# Shaping a nanobody against an anti-sigma factor antagonist

The target is an anti-sigma factor antagonist from Alteromonadaceae bacteria. Its binding site is a largely helical surface of leucines and valines, bordered by polar and charged residues.

Target sequence: MKISTQALPQNELLISIEGEFDALGCQSTKNEWDAISTQDNQLDIVLDLSATTFLDSSGVGAIVFLFKRIRAKRGSMKICGANGQPLELLDLLRVHRAIPITSSLHH

Starting nanobody: QVQLVESGGGLVQPGGRLRLSCAASGFTGFILMEQWYRQSPGTERELVAAIFIVDDGTDYGDSVKGRFTISRDNAKTTVYLEMNSLKPEDTATYYCSAFHNLTLYWGRGTQVTVSS

All structures and outcomes here are computed predictions that no measurement has verified. Numbering is sequential along each chain, with no antibody scheme.

The nanobody starts with its three binding loops, CDR1 to CDR3, on the site. Its hydrophobic side chains cover target Val60, Leu89, Leu92 and Leu93. Binder Asp55 forms a salt bridge with target Arg71, and binder Asp59 with target Arg94 and Arg97. Each variant swaps binder residues in the baseline, the best design so far, and is compared with it.

## Variant 1

What do Phe52→Asn and Val54→Phe do in CDR2? Phe52 rests against target Leu93 and Arg94, while Val54 grazes target Val64, Val95 and Ala98.

Prediction: The variant is predicted to bind far worse, and cannot be placed reliably. Asparagine may cover target Leu93 poorly, or phenylalanine may crowd its neighbors.

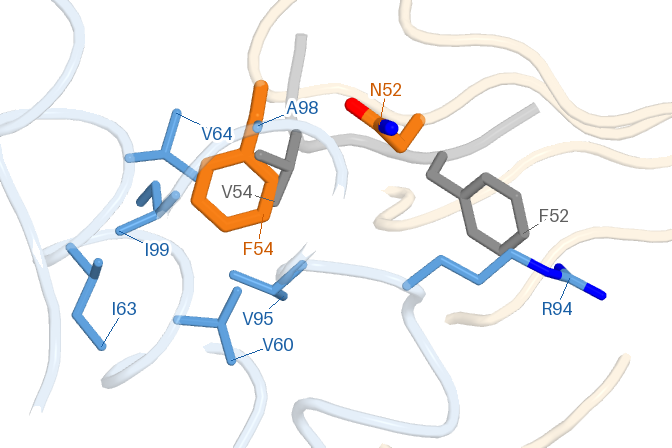
Phe52→Asn and Val54→Phe, with old side chains gray, new ones orange and target residues, including Val64, Arg94 and Val95, blue. Here and below, any dashes link polar atoms that lie close in one sampled model; the discussion ignores those that don't recur across predictions.

## Variant 2

How do Leu32→His and Phe52→Met fare? Leu32, in CDR1, touches target Ser57, Val60 and Leu93, and Phe52 meets target Leu93 and Arg94.

Prediction: The pair is expected to hurt greatly. No dependable complex emerges, perhaps because polar histidine and flexible methionine both weaken the fit around target Leu93.

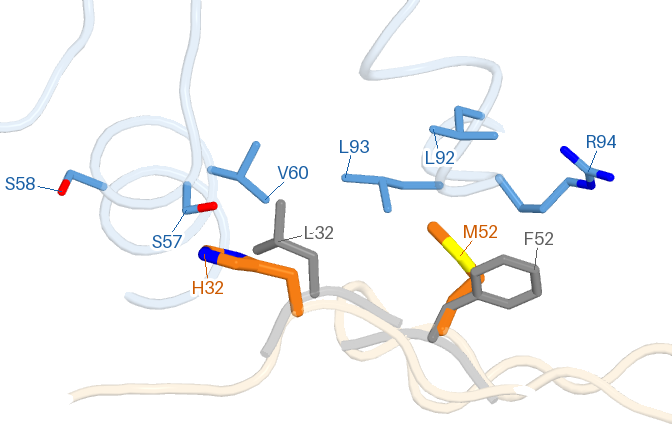
Leu32→His and Phe52→Met overlaid on the baseline pose, near target Val60, Leu93 and Arg94.

## Variant 3

What follows from Leu32→Thr, Asp59→Glu and Asn101→Leu? Leu32 touches target Val60 and Leu93, Asp59 in CDR2 pairs with target Arg94 and Arg97, and Asn101 in CDR3 makes a backbone hydrogen bond to target Ser57.

Prediction: The predicted effect is strongly negative. Those contacts survive, and Thr32 adds a hydrogen bond to target Ser57. Binder Thr58 loses its backbone bond to target Arg97, but the contacts hardly explain so large a drop.

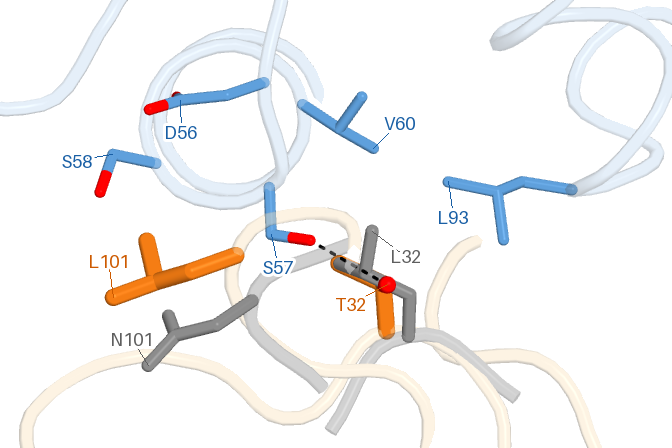
Leu32→Thr and Asn101→Leu beside target Ser57, Val60 and Leu93.

## Variant 4

What happens with Phe52→Tyr and Gly57→Gln in CDR2? Phe52 lies against target Leu93 and Arg94, whereas Gly57 has no lasting contact.

Prediction: This variant is predicted to bind better and becomes the baseline. Tyr52 keeps the ring's contacts and Gln57 reaches target Arg97, although binder Asn101 loses its bond to target Ser57. The added contact may explain the gain, but neither swap is tested alone.

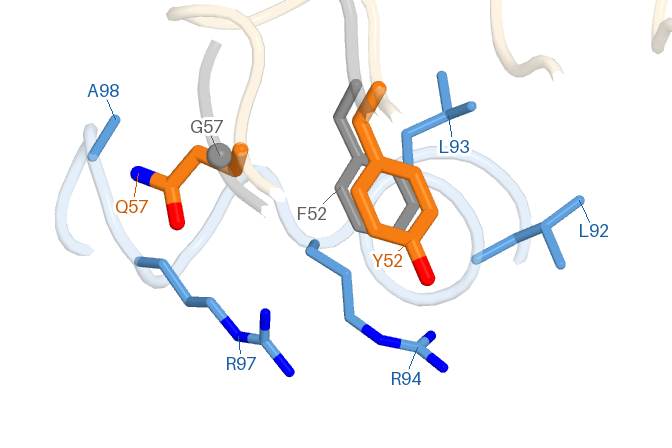
Phe52→Tyr and Gly57→Gln beside target Leu93, Arg94 and Arg97.

## Variant 5

What comes of Phe30→Leu, Leu32→Ser and Gln57→Tyr? Phe30, in CDR1, covers target Ser57, Ser58 and Gly61. Leu32 meets target Ser57, Val60 and Leu93, and Gln57 meets target Arg97.

Prediction: The combination is computed to be very unfavorable. Leu30 only brushes the target, and Ser32 retains just target Leu93. Tyr57 hydrogen-bonds to target Arg97, but binder Asp59 loses its salt bridges. Thinner CDR1 packing and lost charge pairing probably both matter.

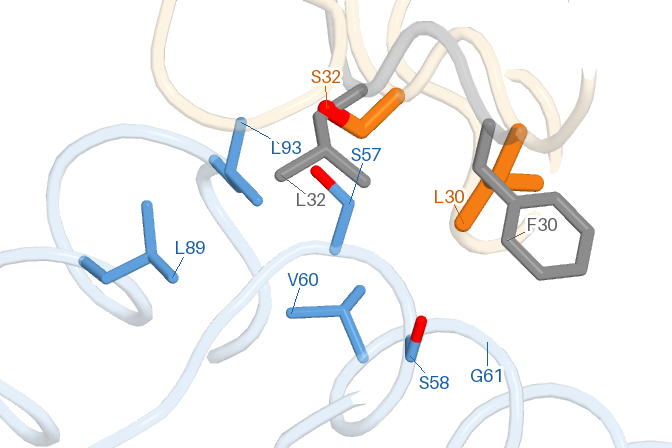
Phe30→Leu and Leu32→Ser near target Ser57, Val60 and Gly61.

## Variant 6

How does the design respond to Gln57→Trp and Leu102→His? Gln57 touches target Arg97, and Leu102, in CDR3, sits against target Phe54 and Leu89.

Prediction: These swaps are predicted to be highly deleterious, leaving the binding geometry uncertain. Tryptophan may be too bulky, or histidine may be a poor cover for the hydrophobic patch.

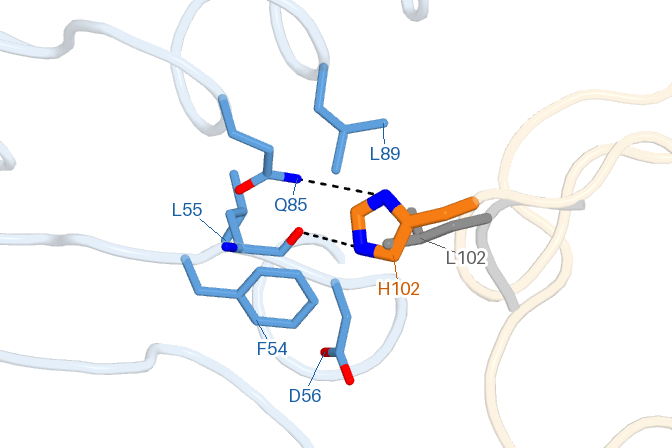
Leu102→His near target Phe54 and Leu89.

## Variant 7

What if Phe30→Val and Leu32→Phe move the aromatic ring along CDR1? Phe30 covers target Ser57, Ser58 and Gly61, and Leu32 contacts target Ser57, Val60 and Leu93.

Prediction: The move is expected to hurt badly. Phe32 keeps leucine's partners and adds target Gly61, but Val30 loses steady contact. Since new contacts also appear elsewhere, the cause is unclear, though a ring at 32 may not substitute for one at 30.

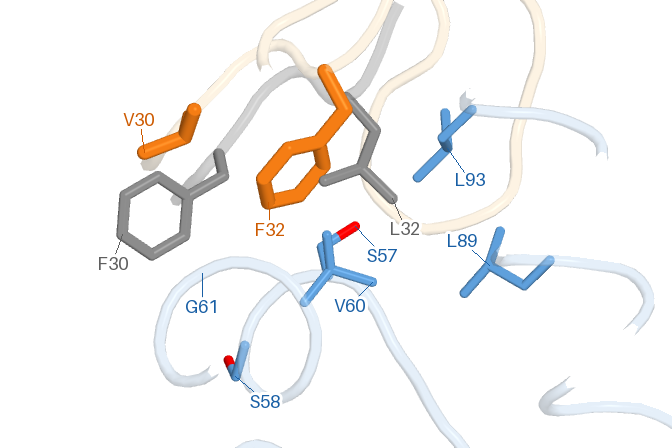
Phe30→Val and Leu32→Phe near target Val60, Gly61 and Leu93.

## Variant 8

What do His100→Gln, Asn101→Val and Leu104→Thr do in CDR3? Asn101 now only skims target Ser57, and the other two have no consistent target partner.

Prediction: The set is predicted to be beneficial and is carried forward. Val101 settles against target Asp56 and Leu89, and binder Phe99 gains target Leu93, while binder Leu102 loosens from target Phe54 and Leu89. Valine plausibly takes over covering target Leu89, though the other swaps could act indirectly.

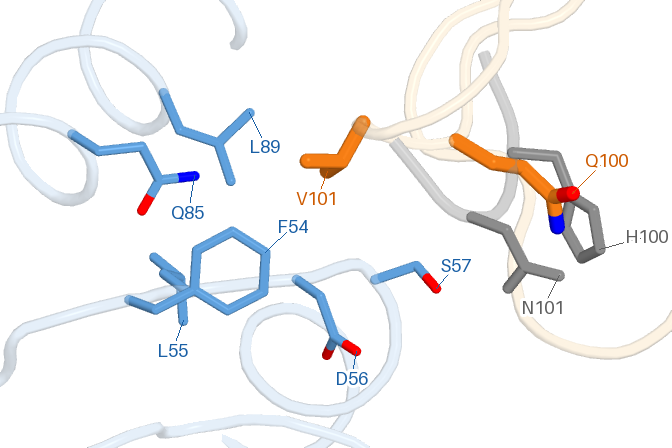
Asn101→Val and His100→Gln near target Asp56 and Leu89, with the old binder overlaid on the new pose.

## Variant 9

Where do Met33→Leu, Tyr52→Asn and Val101→Asn lead? Met33, in CDR1, touches target Leu92. Tyr52 meets target Leu93 and Arg94, and Val101 meets target Asp56 and Leu89.

Prediction: Much worse binding is predicted, with no trustworthy placement. Two asparagines in place of an aromatic and an aliphatic side chain probably remove too much hydrophobic contact.

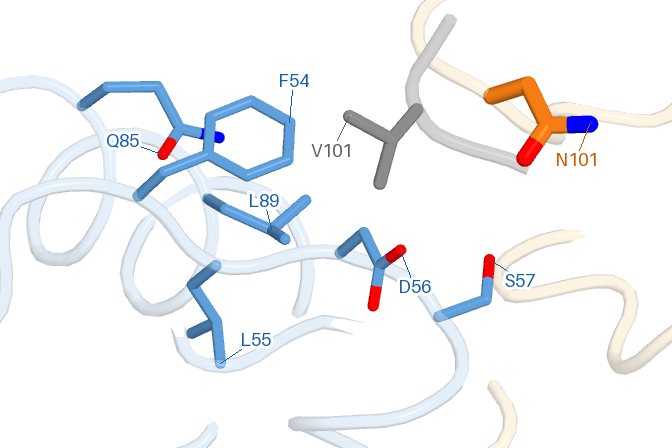
Val101→Asn near target Asp56, Ser57 and Leu89.

## Variant 10

What is the effect of Tyr52→Leu, Gln57→Gly and Val101→Asn? Tyr52 contacts target Leu93 and Arg94, Gln57 target Arg97, and Val101 target Asp56 and Leu89.

Prediction: The result is computed to be strongly unfavorable, and the complex is too uncertain to read. Leucine is hydrophobic, but may lack the broad, flat face that suits position 52.

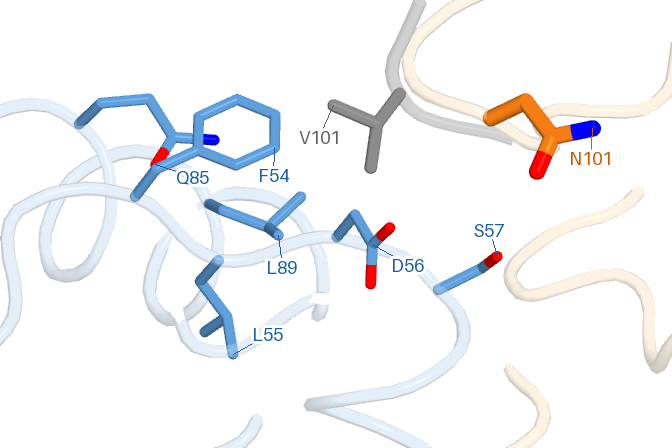
Val101→Asn overlaid on the baseline pose, near target Asp56 and Leu89.

## Variant 11

How do Met33→Arg, Gln57→Gly and Val101→Asp play out? Met33 leans on target Leu92, Gln57 on target Arg97, and Val101 on target Asp56 and Leu89.

Prediction: The predicted effect is negative. Arg33 makes only glancing contact with target Leu92 and Leu93, and Gly57 has no steady partner. Asp101 hydrogen-bonds to target Ser57 but sits near target Asp56, so like-charge repulsion may add to the lost packing.

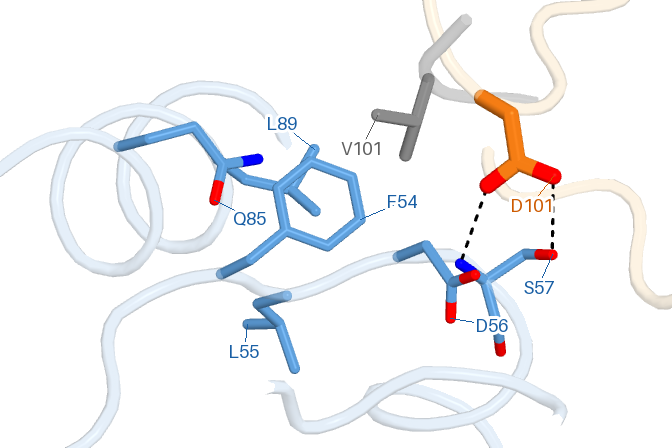
Val101→Asp beside target Asp56, Ser57 and Leu89.

## Variant 12

What if Gln57→Gly and Val101→Asn are the only swaps? Both restore starting residues, replacing side chains that touch target Arg97, Asp56 and Leu89.

Prediction: The variant is predicted to bind worse. Gly57 gives up target Arg97, while Asn101 hydrogen-bonds to target Ser57 and binder Leu102 returns to target Phe54 and Leu89, apparently without compensating. Variant 10 differs only by Tyr52→Leu and suffers a larger drop, which supports a role for the ring.

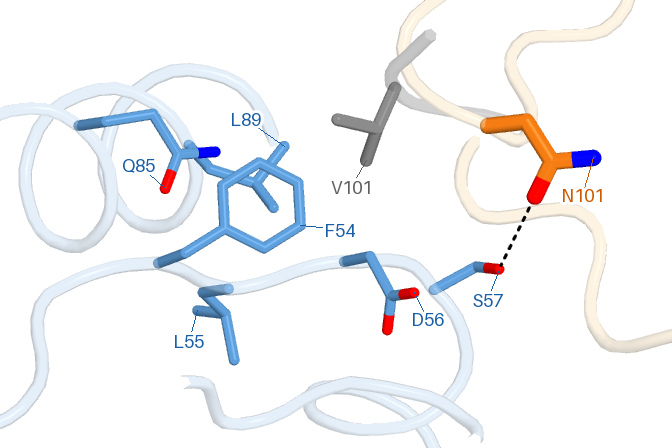
Val101→Asn with target Phe54, Ser57 and Leu89.

## Variant 13

What results from Met33→Leu and Tyr52→Ser? Met33 contacts target Leu92, and Tyr52 spans target Leu93 and Arg94.

Prediction: The pair is predicted to be severely deleterious. Leu33 touches target Leu92 and Leu93. Ser52 contacts target Leu93 and hydrogen-bonds to its backbone, but no longer reaches target Arg94. That bond seems a poor substitute for an aromatic surface.

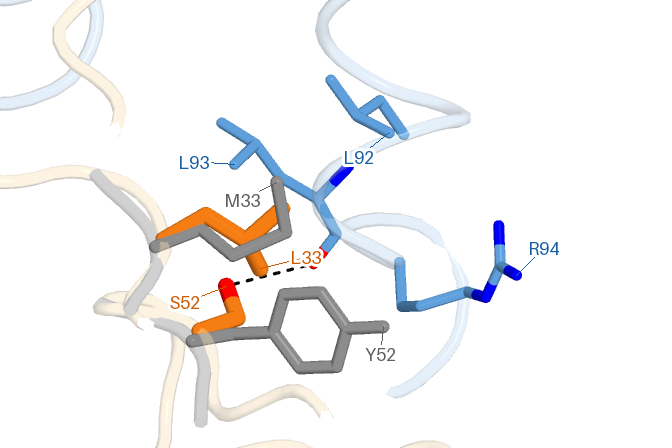
Tyr52→Ser and Met33→Leu beside target Leu92, Leu93 and Arg94.

## Variant 14

How do Gln57→Trp, Thr58→Trp and Phe99→Ile fare? Gln57 touches target Arg97, which Thr58 only grazes. Phe99, in CDR3, covers target Leu89, Leu92 and Leu93.

Prediction: Together they are expected to hurt greatly, and no clear binding mode emerges. Adjacent tryptophans may crowd CDR2, and isoleucine may cover the target's leucines less fully.

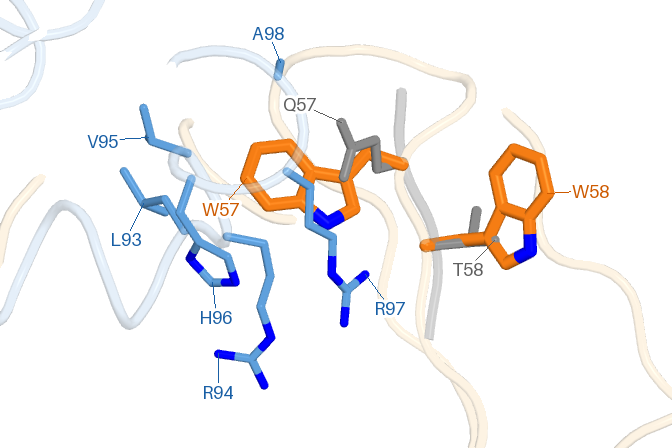
Gln57→Trp and Thr58→Trp overlaid on the baseline pose, near target Arg94 and Arg97.

## Variant 15

What happens with Phe30→Gln, Leu32→Ile and Tyr52→Gly? Phe30 lies over target Gly61, Leu32 over target Ser57, Val60 and Leu93, and Tyr52 over target Leu93 and Arg94.

Prediction: This design is predicted to bind far worse, and its position on the target is unresolved. Losing two rings is a plausible cause, while isoleucine's share cannot be separated.

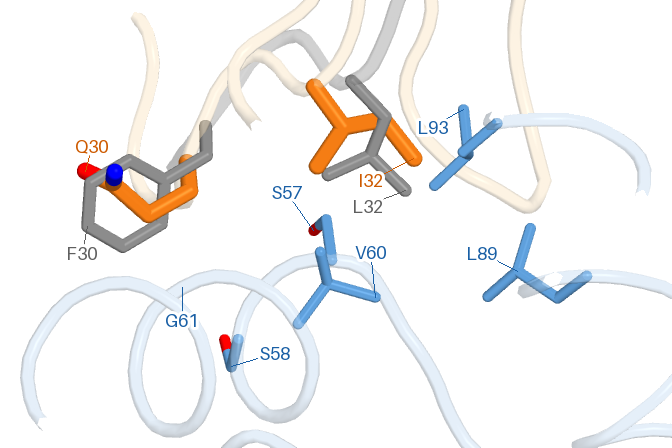
Phe30→Gln and Leu32→Ile near target Val60, Gly61 and Leu93.

## Variant 16

What do Phe99→Tyr, Leu102→Asp and Thr103→Arg do in CDR3? Phe99 covers target Leu89, Leu92 and Leu93, Leu102 brushes target Phe54, and Thr103 has no lasting contact.

Prediction: The combination is computed to be favorable and becomes the baseline. Tyr99 retains target Leu89 and Leu92, while Asp102 and Arg103 have no stable target partners. The contacts do not explain the gain, though charged residues may suit positions away from the interface.

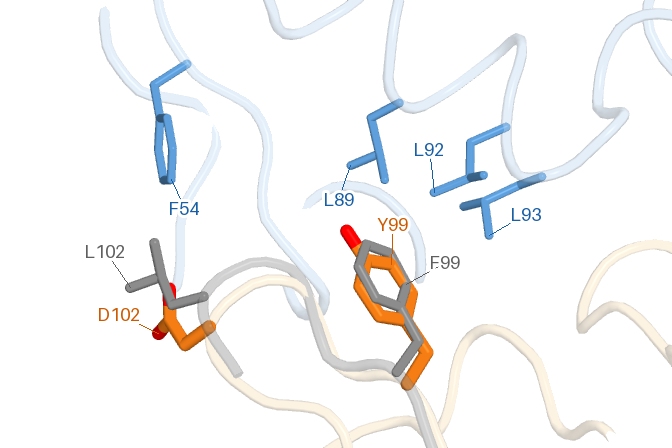
Phe99→Tyr and Leu102→Asp with target Phe54, Leu89 and Leu92.

## Variant 17

What if Gln57→Gly, Val101→Asn and Asp102→Leu restore three starting residues? Gln57 meets target Arg97, Val101 meets target Asp56 and Leu89, and Asp102 has no regular partner.

Prediction: The reversal is expected to hurt. Asn101 makes a backbone hydrogen bond to target Ser57 and Leu102 touches target Phe54, but Gly57 loses target Arg97. As in variant 12, packing by binder Gln57 and Val101 together seems worth more.

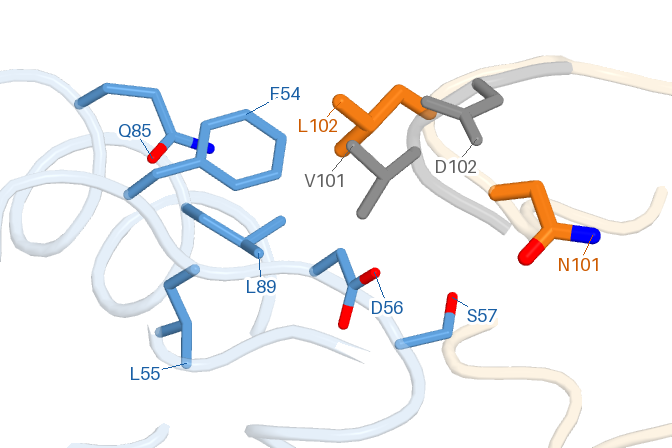
Val101→Asn and Asp102→Leu near target Phe54, Ser57 and Leu89.

## What this target wants

The best design is variant 16, which also carries the swaps of variants 4 and 8. It is predicted to bind far better than the start, with a confidently modelled interface.

Final nanobody: QVQLVESGGGLVQPGGRLRLSCAASGFTGFILMEQWYRQSPGTERELVAAIYIVDDQTDYGDSVKGRFTISRDNAKTTVYLEMNSLKPEDTATYYCSAYQVDRTYWGRGTQVTVSS

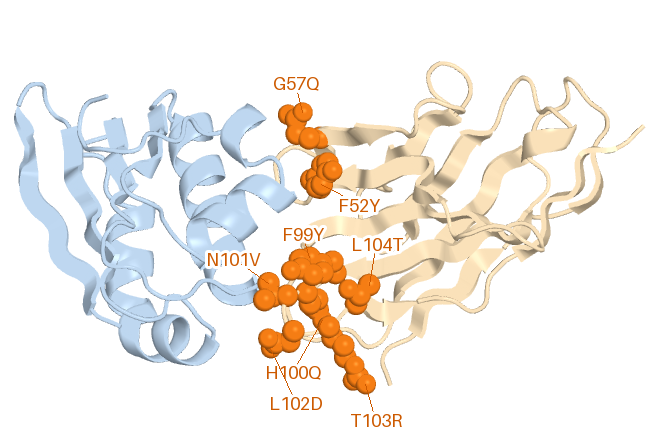
The final complex, with the target pale blue, the binder pale orange and side chains that differ from the start as orange spheres.

The predictions favor hydrophobic cover for the target's helices. The clearest preference is a ring, phenylalanine or tyrosine, at binder position 52, against target Leu93 and Arg94. They also favor a ring at 99 over target Leu89 and Leu92, binder Phe30 over target Gly61, and binder Leu32 against target Val60 and Leu93, although these positions never change alone.

Around that core, the favored design keeps acidic residues at 55 and 59, facing target Arg71, Arg94 and Arg97, and binder Thr58's backbone bond to target Arg97. Binder Gln57 and Val101 are jointly preferred to glycine and asparagine. With Val101 present, binder positions 102 and 103 accept charge.

The predictions argue against removing the interface rings, replacing binder Leu32, putting bulky aromatics at binder position 57, or placing an acid beside target Asp56, with most of this evidence coming from combined swaps. On this surface, a new hydrogen bond is not expected to make up for lost packing.